Q: Which surface of the target, a histidine utilization repressor from Alphaproteobacteria, does this minibinder cover?

Target: MEHSRKQVAPLYQKIKDHILNKIASGAWQPAERVPSENELVKEFDVSRMTTNRALKELTSEGYLVRVAGVGTFVADLHAQSHPLEIHNIAEEIRGRGHQHSAQVLSLDQLPATDSVAAQLNMAIGEPVFHSVILHLEQHIPIQIEDRFVNAAVAPDYGAQDFTCITPYDYLMRIAPLQKAEHVVKAILPKADVRDALQMTADEPCLLIKRRTWTRGKVASSAMLYHPGSRYELSGRFRP

Starting binder: QEPRYRFTVRFPGDDFELLLRFLREPHRAFSDDDDDDGDFIARVSPEPDDDGEPAFVVTFVLTRRQFRKLLRLLASQ

Modelled complex:
Amino acid sequence: MEHSRKQVAPLYQKIKDHILNKIASGAWQPAERVPSENELVKEFDVSRMTTNRALKELTSEGYLVRVAGVGTFVADLHAQSHPLEIHNIAEEIRGRGHQHSAQVLSLDQLPATDSVAAQLNMAIGEPVFHSVILHLEQHIPIQIEDRFVNAAVAPDYGAQDFTCITPYDYLMRIAPLQKAEHVVKAILPKADVRDALQMTADEPCLLIKRRTWTRGKVASSAMLYHPGSRYELSGRFRP
Amino acid sequence: QEPRYRFTVRFPGDDFELLLRFLREPHRAFSDDDDDDGDFIARVSPEPDDDGEPAFVVTFVLTRRQFRKLLRLLASQ
Repeated sequence: MEHSRKQVAPLYQKIKDHILNKIASGAWQPAERVPSENELVKEFDVSRMTTNRALKELTSEGYLVRVAGVGTFVADLHAQSHPLEIHNIAEEIRGRGHQHSAQVLSLDQLPATDSVAAQLNMAIGEPVFHSVILHLEQHIPIQIEDRFVNAAVAPDYGAQDFTCITPYDYLMRIAPLQKAEHVVKAILPKADVRDALQMTADEPCLLIKRRTWTRGKVASSAMLYHPGSRYELSGRFRP
Repeated sequence: QEPRYRFTVRFPGDDFELLLRFLREPHRAFSDDDDDDGDFIARVSPEPDDDGEPAFVVTFVLTRRQFRKLLRLLASQ
């Protein structure tokens, strides 16, 4: 009689899971220094080769950034993408010392259409969540967030109260973000977006199309609409 | 307080990458004199162009020293 093979997590995987849990819980923030190889060797009582493998894998996967001679840091997707800062709207508003609020216009679960399946790199007909949220700064509309989420990545997304937590904050807590892509456009919005954002007829919209990955999968695809008269991207760059 | 100078550049609303290349390239010319000018602040908003098409408008708010550096760079062309 042959015994079934035992599946035992390799030691480097335990270290990876520890780091990913610290990132997902918010205990380690973007750009924060993570323990050195030496500190991890001591903490886990494992070889330097084991810790080096864990750190190298997380770095190649986009969760960490190594700076030679300085240390290893949690990846900061905003700092790596471009010199202009693209933050989550609630962070931007609170960073200005202003009040953020949100109105959930819709939140549904549906099968992925051809277009949504392509955006999320998933099979047509598989379950997705679709949320449309109006974000307000000092009670003035500032962003419509039109987001599709892979239900396999976030099965409880539809049960969340997005007036209390943003979709980004929720997704970050359940699965650490690995990578983000942005496409930024200036557009003339459709009437429903214009009306919801209380925009004038000739006012352009700043559109940010954001796709995010976790654990090798596209977690969400969002269209973020901003009134051009009330929103701007800004950033510092060294001349 | 020193007066602030504005420098404005327009980019097509469907070509954010061109805008990003512009923001990355000018810093090279300025960085040759790296003593005490501080970082430039760039703000990007959408506005209609002369034809009514959506465009990115990039605004730099510059100190006098930064503005003089920019003028010298442009004149060296």

A: Mainly a set of strands and their neighboring loops. The binder's second strand pairs with the target's L233, G235 and F237 through backbone hydrogen bonds. Its first helix lies over target H82 to L84, and its third strand meets target V184 to L188. All structures and outcomes here are computed, and none has been checked by experiment.

Q: What does V44→I do in the binder's second strand?

A: It ranks lower than the starting design, which remains the reference. Valine touches target L84 and hydrogen-bonds to the L233 backbone. With isoleucine, no reliable binding mode is predicted, so contacts cannot show why.

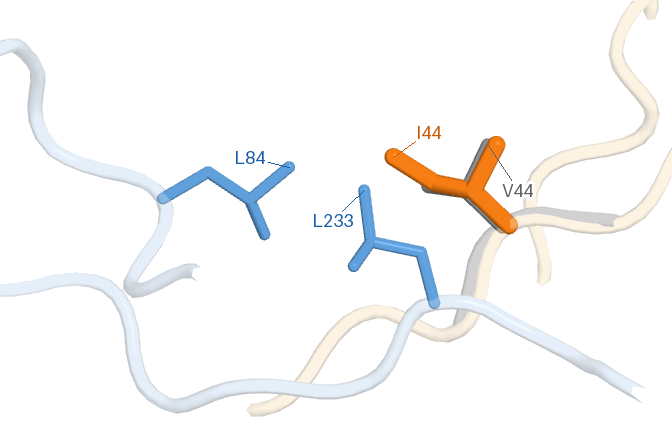
V44→I beside target L84 and L233, with the old side chain gray, the new one orange and target residues blue. Dashes in these pictures mark polar contacts in a single prediction; a bond that most other predictions lack is treated as absent in the text.

Q: And P48→L, farther along that strand?

A: The calculation strongly favors it, and it becomes the reference. Proline meets only target P204, whereas leucine also reaches L188 and D202. The longer nonpolar side chain probably covers surface that proline leaves exposed.

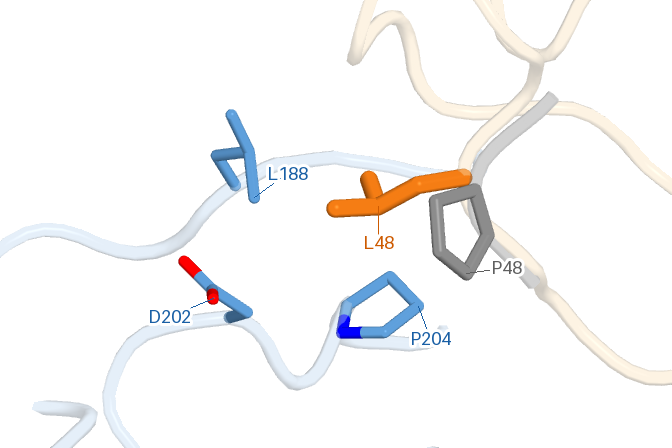
P48→L with target L188, D202 and P204.

Q: How does V44→R fare?

A: It ranks far lower. Valine's contacts with target L84 and L233 give way to an uncertain placement of the binder. A long, charged side chain plausibly suits this nonpolar spot poorly.

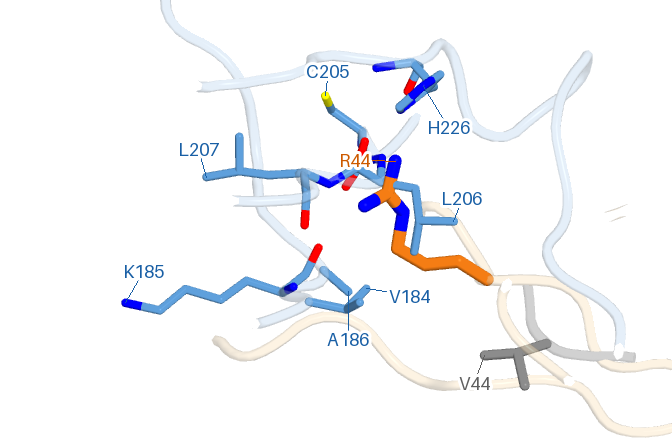
V44→R overlaid on the earlier pose, near target V184 to A186 and C205 to L207.

Q: What about H27→F/G38→V/P46→H/P54→I?

A: The set is predicted to be strongly deleterious, leaving no dependable pose. In the reference, binder H27 touches target F237, G38 grazes it, P46 nestles against P204 to L206, and P54 meets A186 and I187. Histidine might crowd position 46, but no swap is isolated.

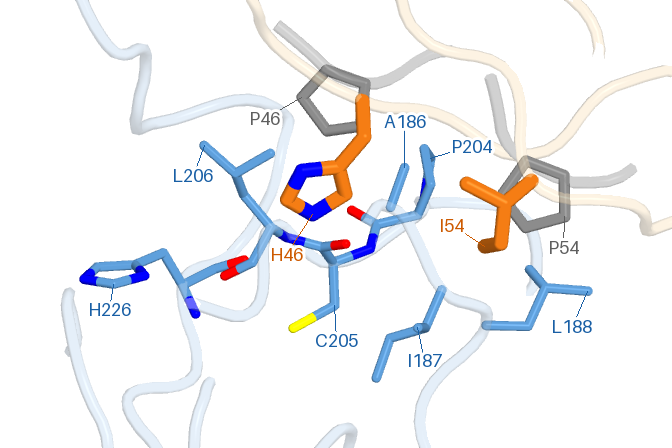
P46→H and P54→I overlaid on the earlier pose, near target A186 to L188 and P204 to L206.

Q: And D34→W/A42→T/R43→N/P54→Y?

A: This design is heavily disfavored, and its placement is unresolved. Binder D34 has no lasting contact to lose, but A42 pairs with target G235, R43 touches E232, and P54 touches A186 and I187. Any of the swaps could be responsible.

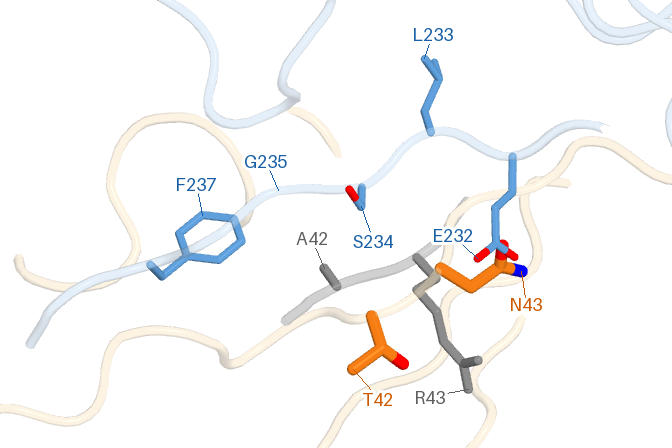
A42→T and R43→N overlaid on the earlier pose, beside target E232 to G235 and F237.

Q: What happens with S31→I/F40→Y/P46→F/F56→Q?

A: It ranks much lower, with no trustworthy complex. Binder S31 only brushes target P239, while F40 lies against F237, P46 against P204 to L206, and F56 across V184 to A186. Bulk at 46 or polarity at 56 could be costly, though this design cannot separate them.

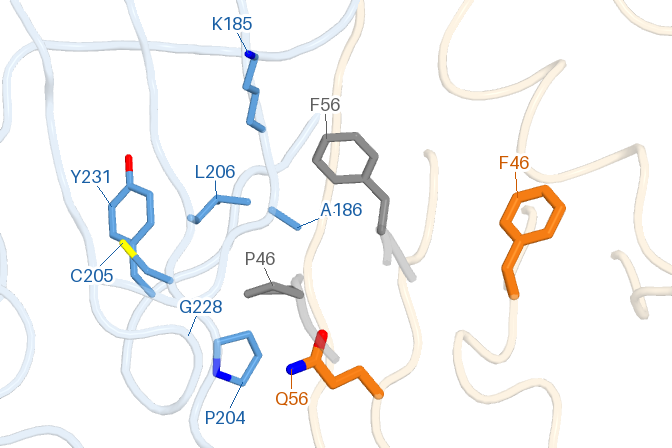
F56→Q and P46→F overlaid on the earlier pose, near target K185, A186 and P204 to L206.

Q: And F40→Y alone?

A: It is predicted to be neutral, so the reference stands. Tyrosine keeps both the side-chain contact and the backbone hydrogen bond with target F237. This swap alone therefore does not account for the previous result.

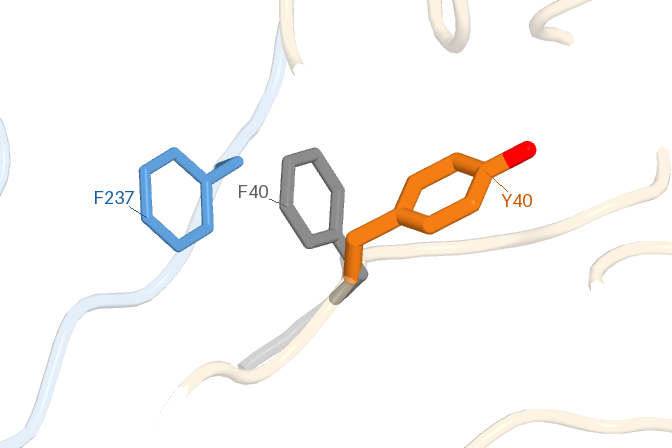
F40→Y against target F237.

Q: What comes of F16→Y/A42→V/V44→I/A55→V?

A: The combination ranks higher and becomes the reference. In the binder's first helix, Y16 keeps phenylalanine's contacts with target L84, V183 and V184. V42 still pairs with G235 but leaves F237, I44 adds side-chain contact with L233, and V55, like alanine, only skims A186. No single swap can take the credit. Since V44→I is disfavored alone in the starting design, its effect seems to depend on context.

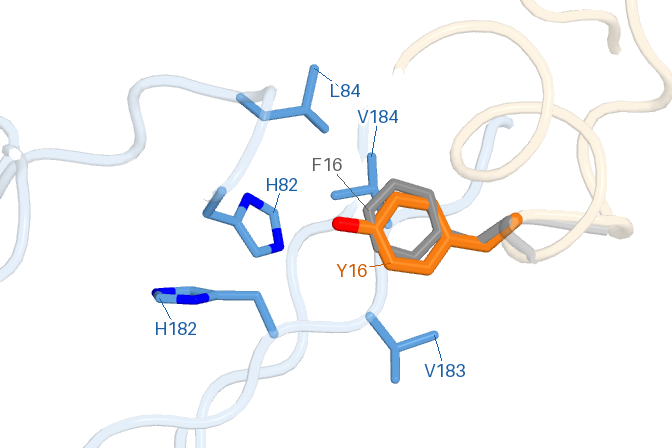
F16→Y with target H82, L84 and H182 to V184.

Q: How about L23→F/R43→Q/L48→N/F60→L?

A: The calculation strongly disfavors it and settles on no clear pose. In the reference, binder L23 and F60 touch target F237, R43 forms a salt bridge with E232, and L48 covers L188 and P204. Disturbing nonpolar and charged contacts together may be too much.

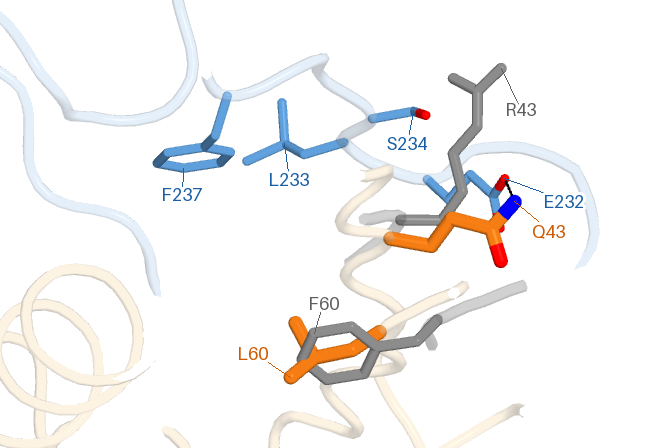
R43→Q and F60→L near target E232 to S234 and F237.

Q: What does F22→W do in the first helix?

A: It ranks lower. Phenylalanine touches target F237, while tryptophan finds no stable partner, perhaps because the larger ring does not fit the same space.

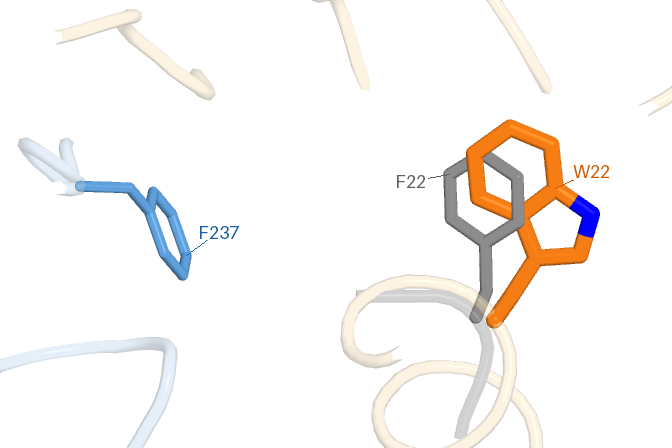
F22→W near target F237.

Q: And F40→D?

A: It is predicted to be deleterious. Aspartate gains a salt bridge with target R236 and a hydrogen bond to S234, but loses the backbone pairing with F237 and the ring's contacts with F237 and P239. The new polar bonds apparently do not make up the difference.

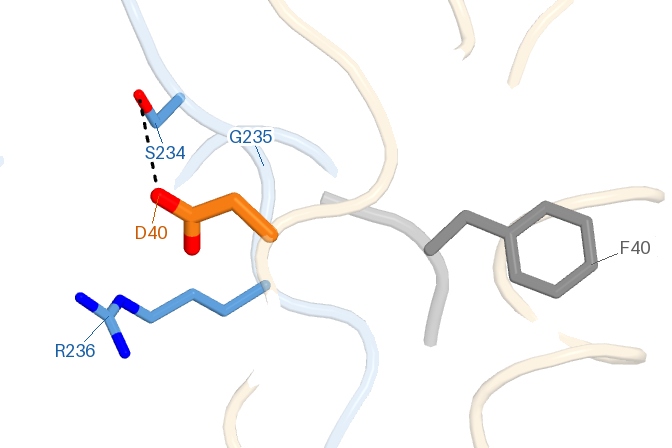
F40→D with target S234, G235 and R236, the old binder overlaid on the new pose.

Q: What about F56→L in the third strand?

A: That swap is predicted to be beneficial and is carried into the reference. Leucine retains target V184, K185 and A186 while giving up L206, and binder Y16 and L20 now reach target H82. A smaller nonpolar side chain may let the binder settle better, though the contacts do not establish this.

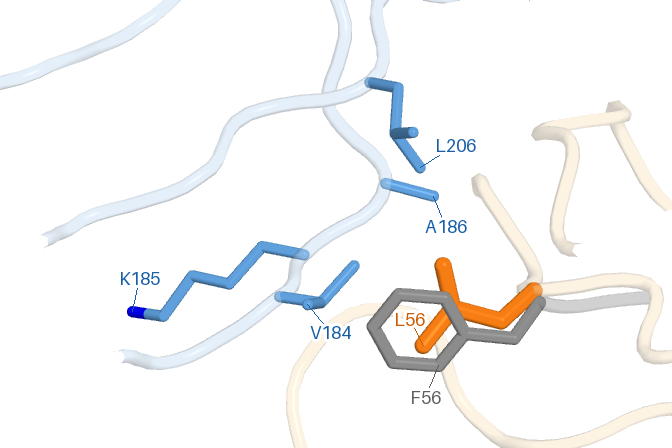
F56→L with target V184, K185, A186 and L206.

Q: How does V42→D compare?

A: It ranks far lower. The backbone hydrogen bond to target G235 disappears, and aspartate merely grazes S234. Charged and poorly suited to strands, it probably disrupts the pairing.

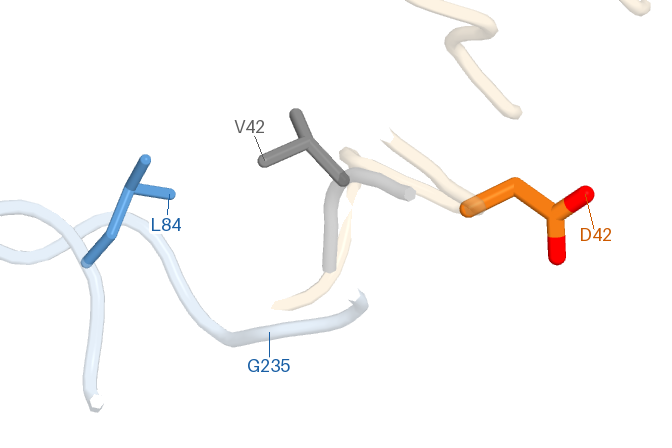
V42→D near target L84 and G235.

Q: And R43→S, next door?

A: The calculation disfavors it. Arginine lies along target E232 and S234 and hydrogen-bonds to the latter. Serine hardly reaches either, suggesting that length matters here.

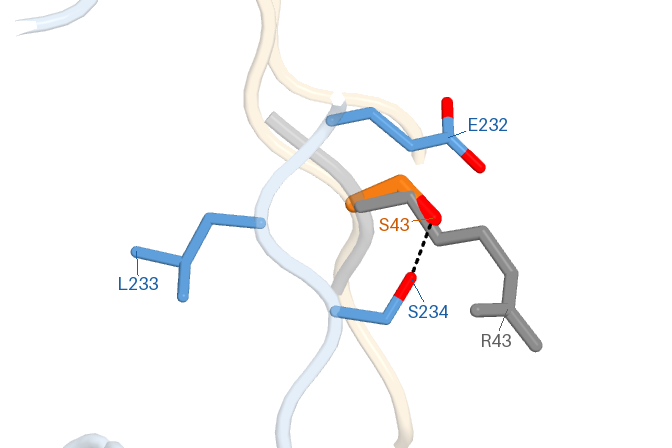
R43→S beside target E232, L233 and S234.

Q: What results from L20→M/L23→R/F40→Y/R68→A?

A: It is predicted to be strongly deleterious. The binder shifts: position 20 trades target H82 for L84 and H182, position 23 leaves F237, and binder G13 loses its backbone bond to target A186. Y40 stays with F237, and position 68 has no steady contact either way. The helix swaps, especially the new charge at 23, are plausible but unproven causes.

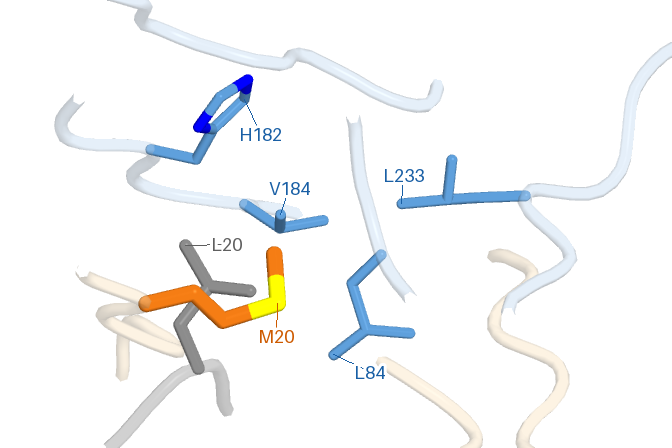
L20→M with target L84, H182, V184 and L233, the old binder overlaid on the new pose.

Q: What does R24→K do?

A: The ranking is about the same, and the reference stays. Lysine, also long and positive, touches target F237 as arginine does.

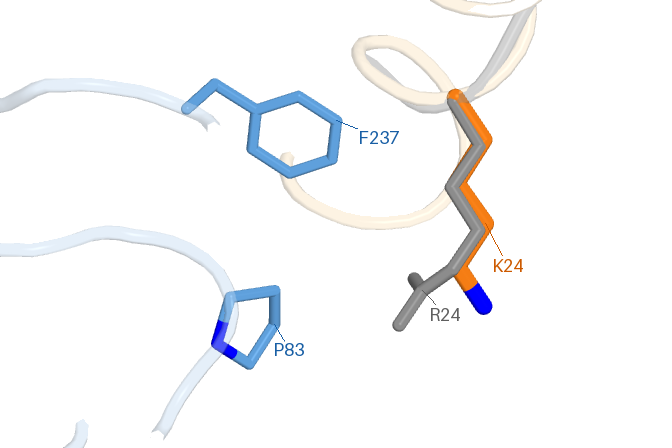
R24→K near target P83 and F237.

Q: And P46→A?

A: It is predicted to be neutral and is not kept. Alanine retains target A186, P204 and L206 but loses C205 and G228, so the proline ring seems dispensable.

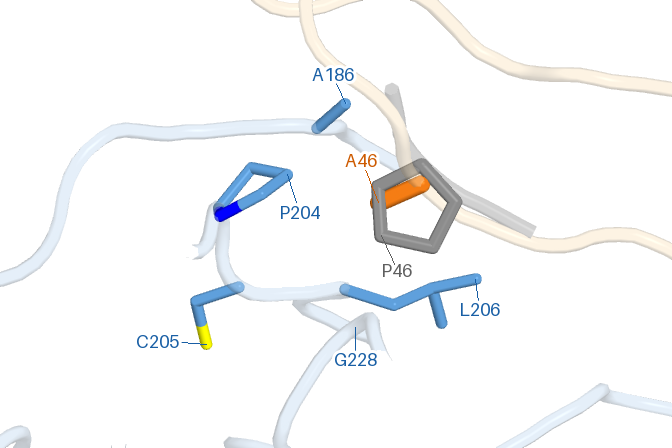
P46→A with target A186, P204 to L206 and G228.

Q: What about R24→I?

A: It ranks level with the reference, which is unchanged. Isoleucine has only slight contact with target F237, suggesting that arginine's charge and reach contribute little.

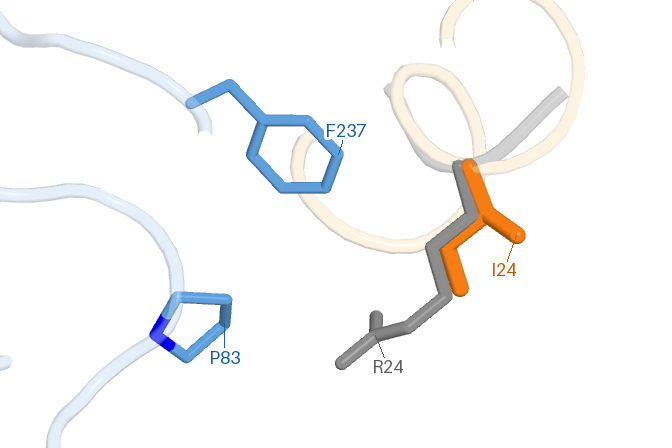
R24→I near target P83 and F237.

Q: Which design is best overall?

A: The one carrying F16→Y/A42→V/V44→I/P48→L/A55→V/F56→L. It ranks far above the start, and its interface is predicted with confidence.

Final binder: QEPRYRFTVRFPGDDYELLLRFLREPHRAFSDDDDDDGDFIVRISPELDDDGEPVLVVTFVLTRRQFRKLLRLLASQ

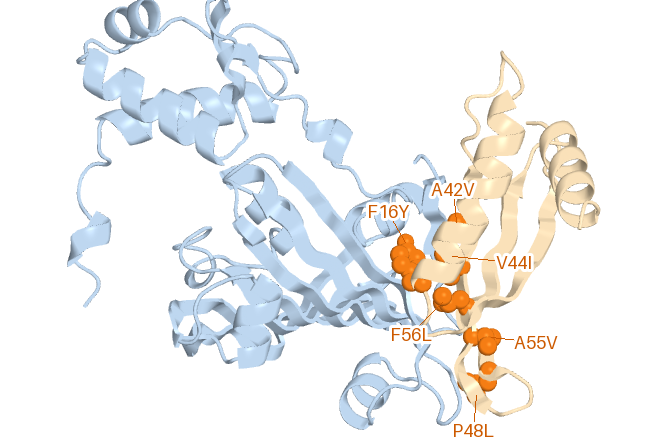
The final complex, with the target pale blue, the binder pale orange and side chains that differ from the start as orange spheres.

Q: So what does this target want from a binder?

A: The predictions favor a strand whose positions 40, 42 and 44 pair with the backbone of target F237, G235 and L233. They favor phenylalanine or tyrosine at 40, a compact nonpolar residue at 42, valine or isoleucine at 44 depending on context, and arginine over serine at 43, reaching target E232 and S234.

Beyond that strand pairing, the clearest single gain is leucine at binder position 48, against target L188 and P204. Leucine is also preferred to phenylalanine at 56, over target V184 to A186. Proline or alanine serves at 46, and 24 is tolerant. In the best model, binder Y16 lies between target L84 and V184 and hydrogen-bonds to H182, though its own contribution is not isolated.

The calculation disfavors aspartate at 40 or 42, arginine at 44 and tryptophan at 22. Bulky residues at 46 or 54 appear only in disfavored combinations, so they call for caution.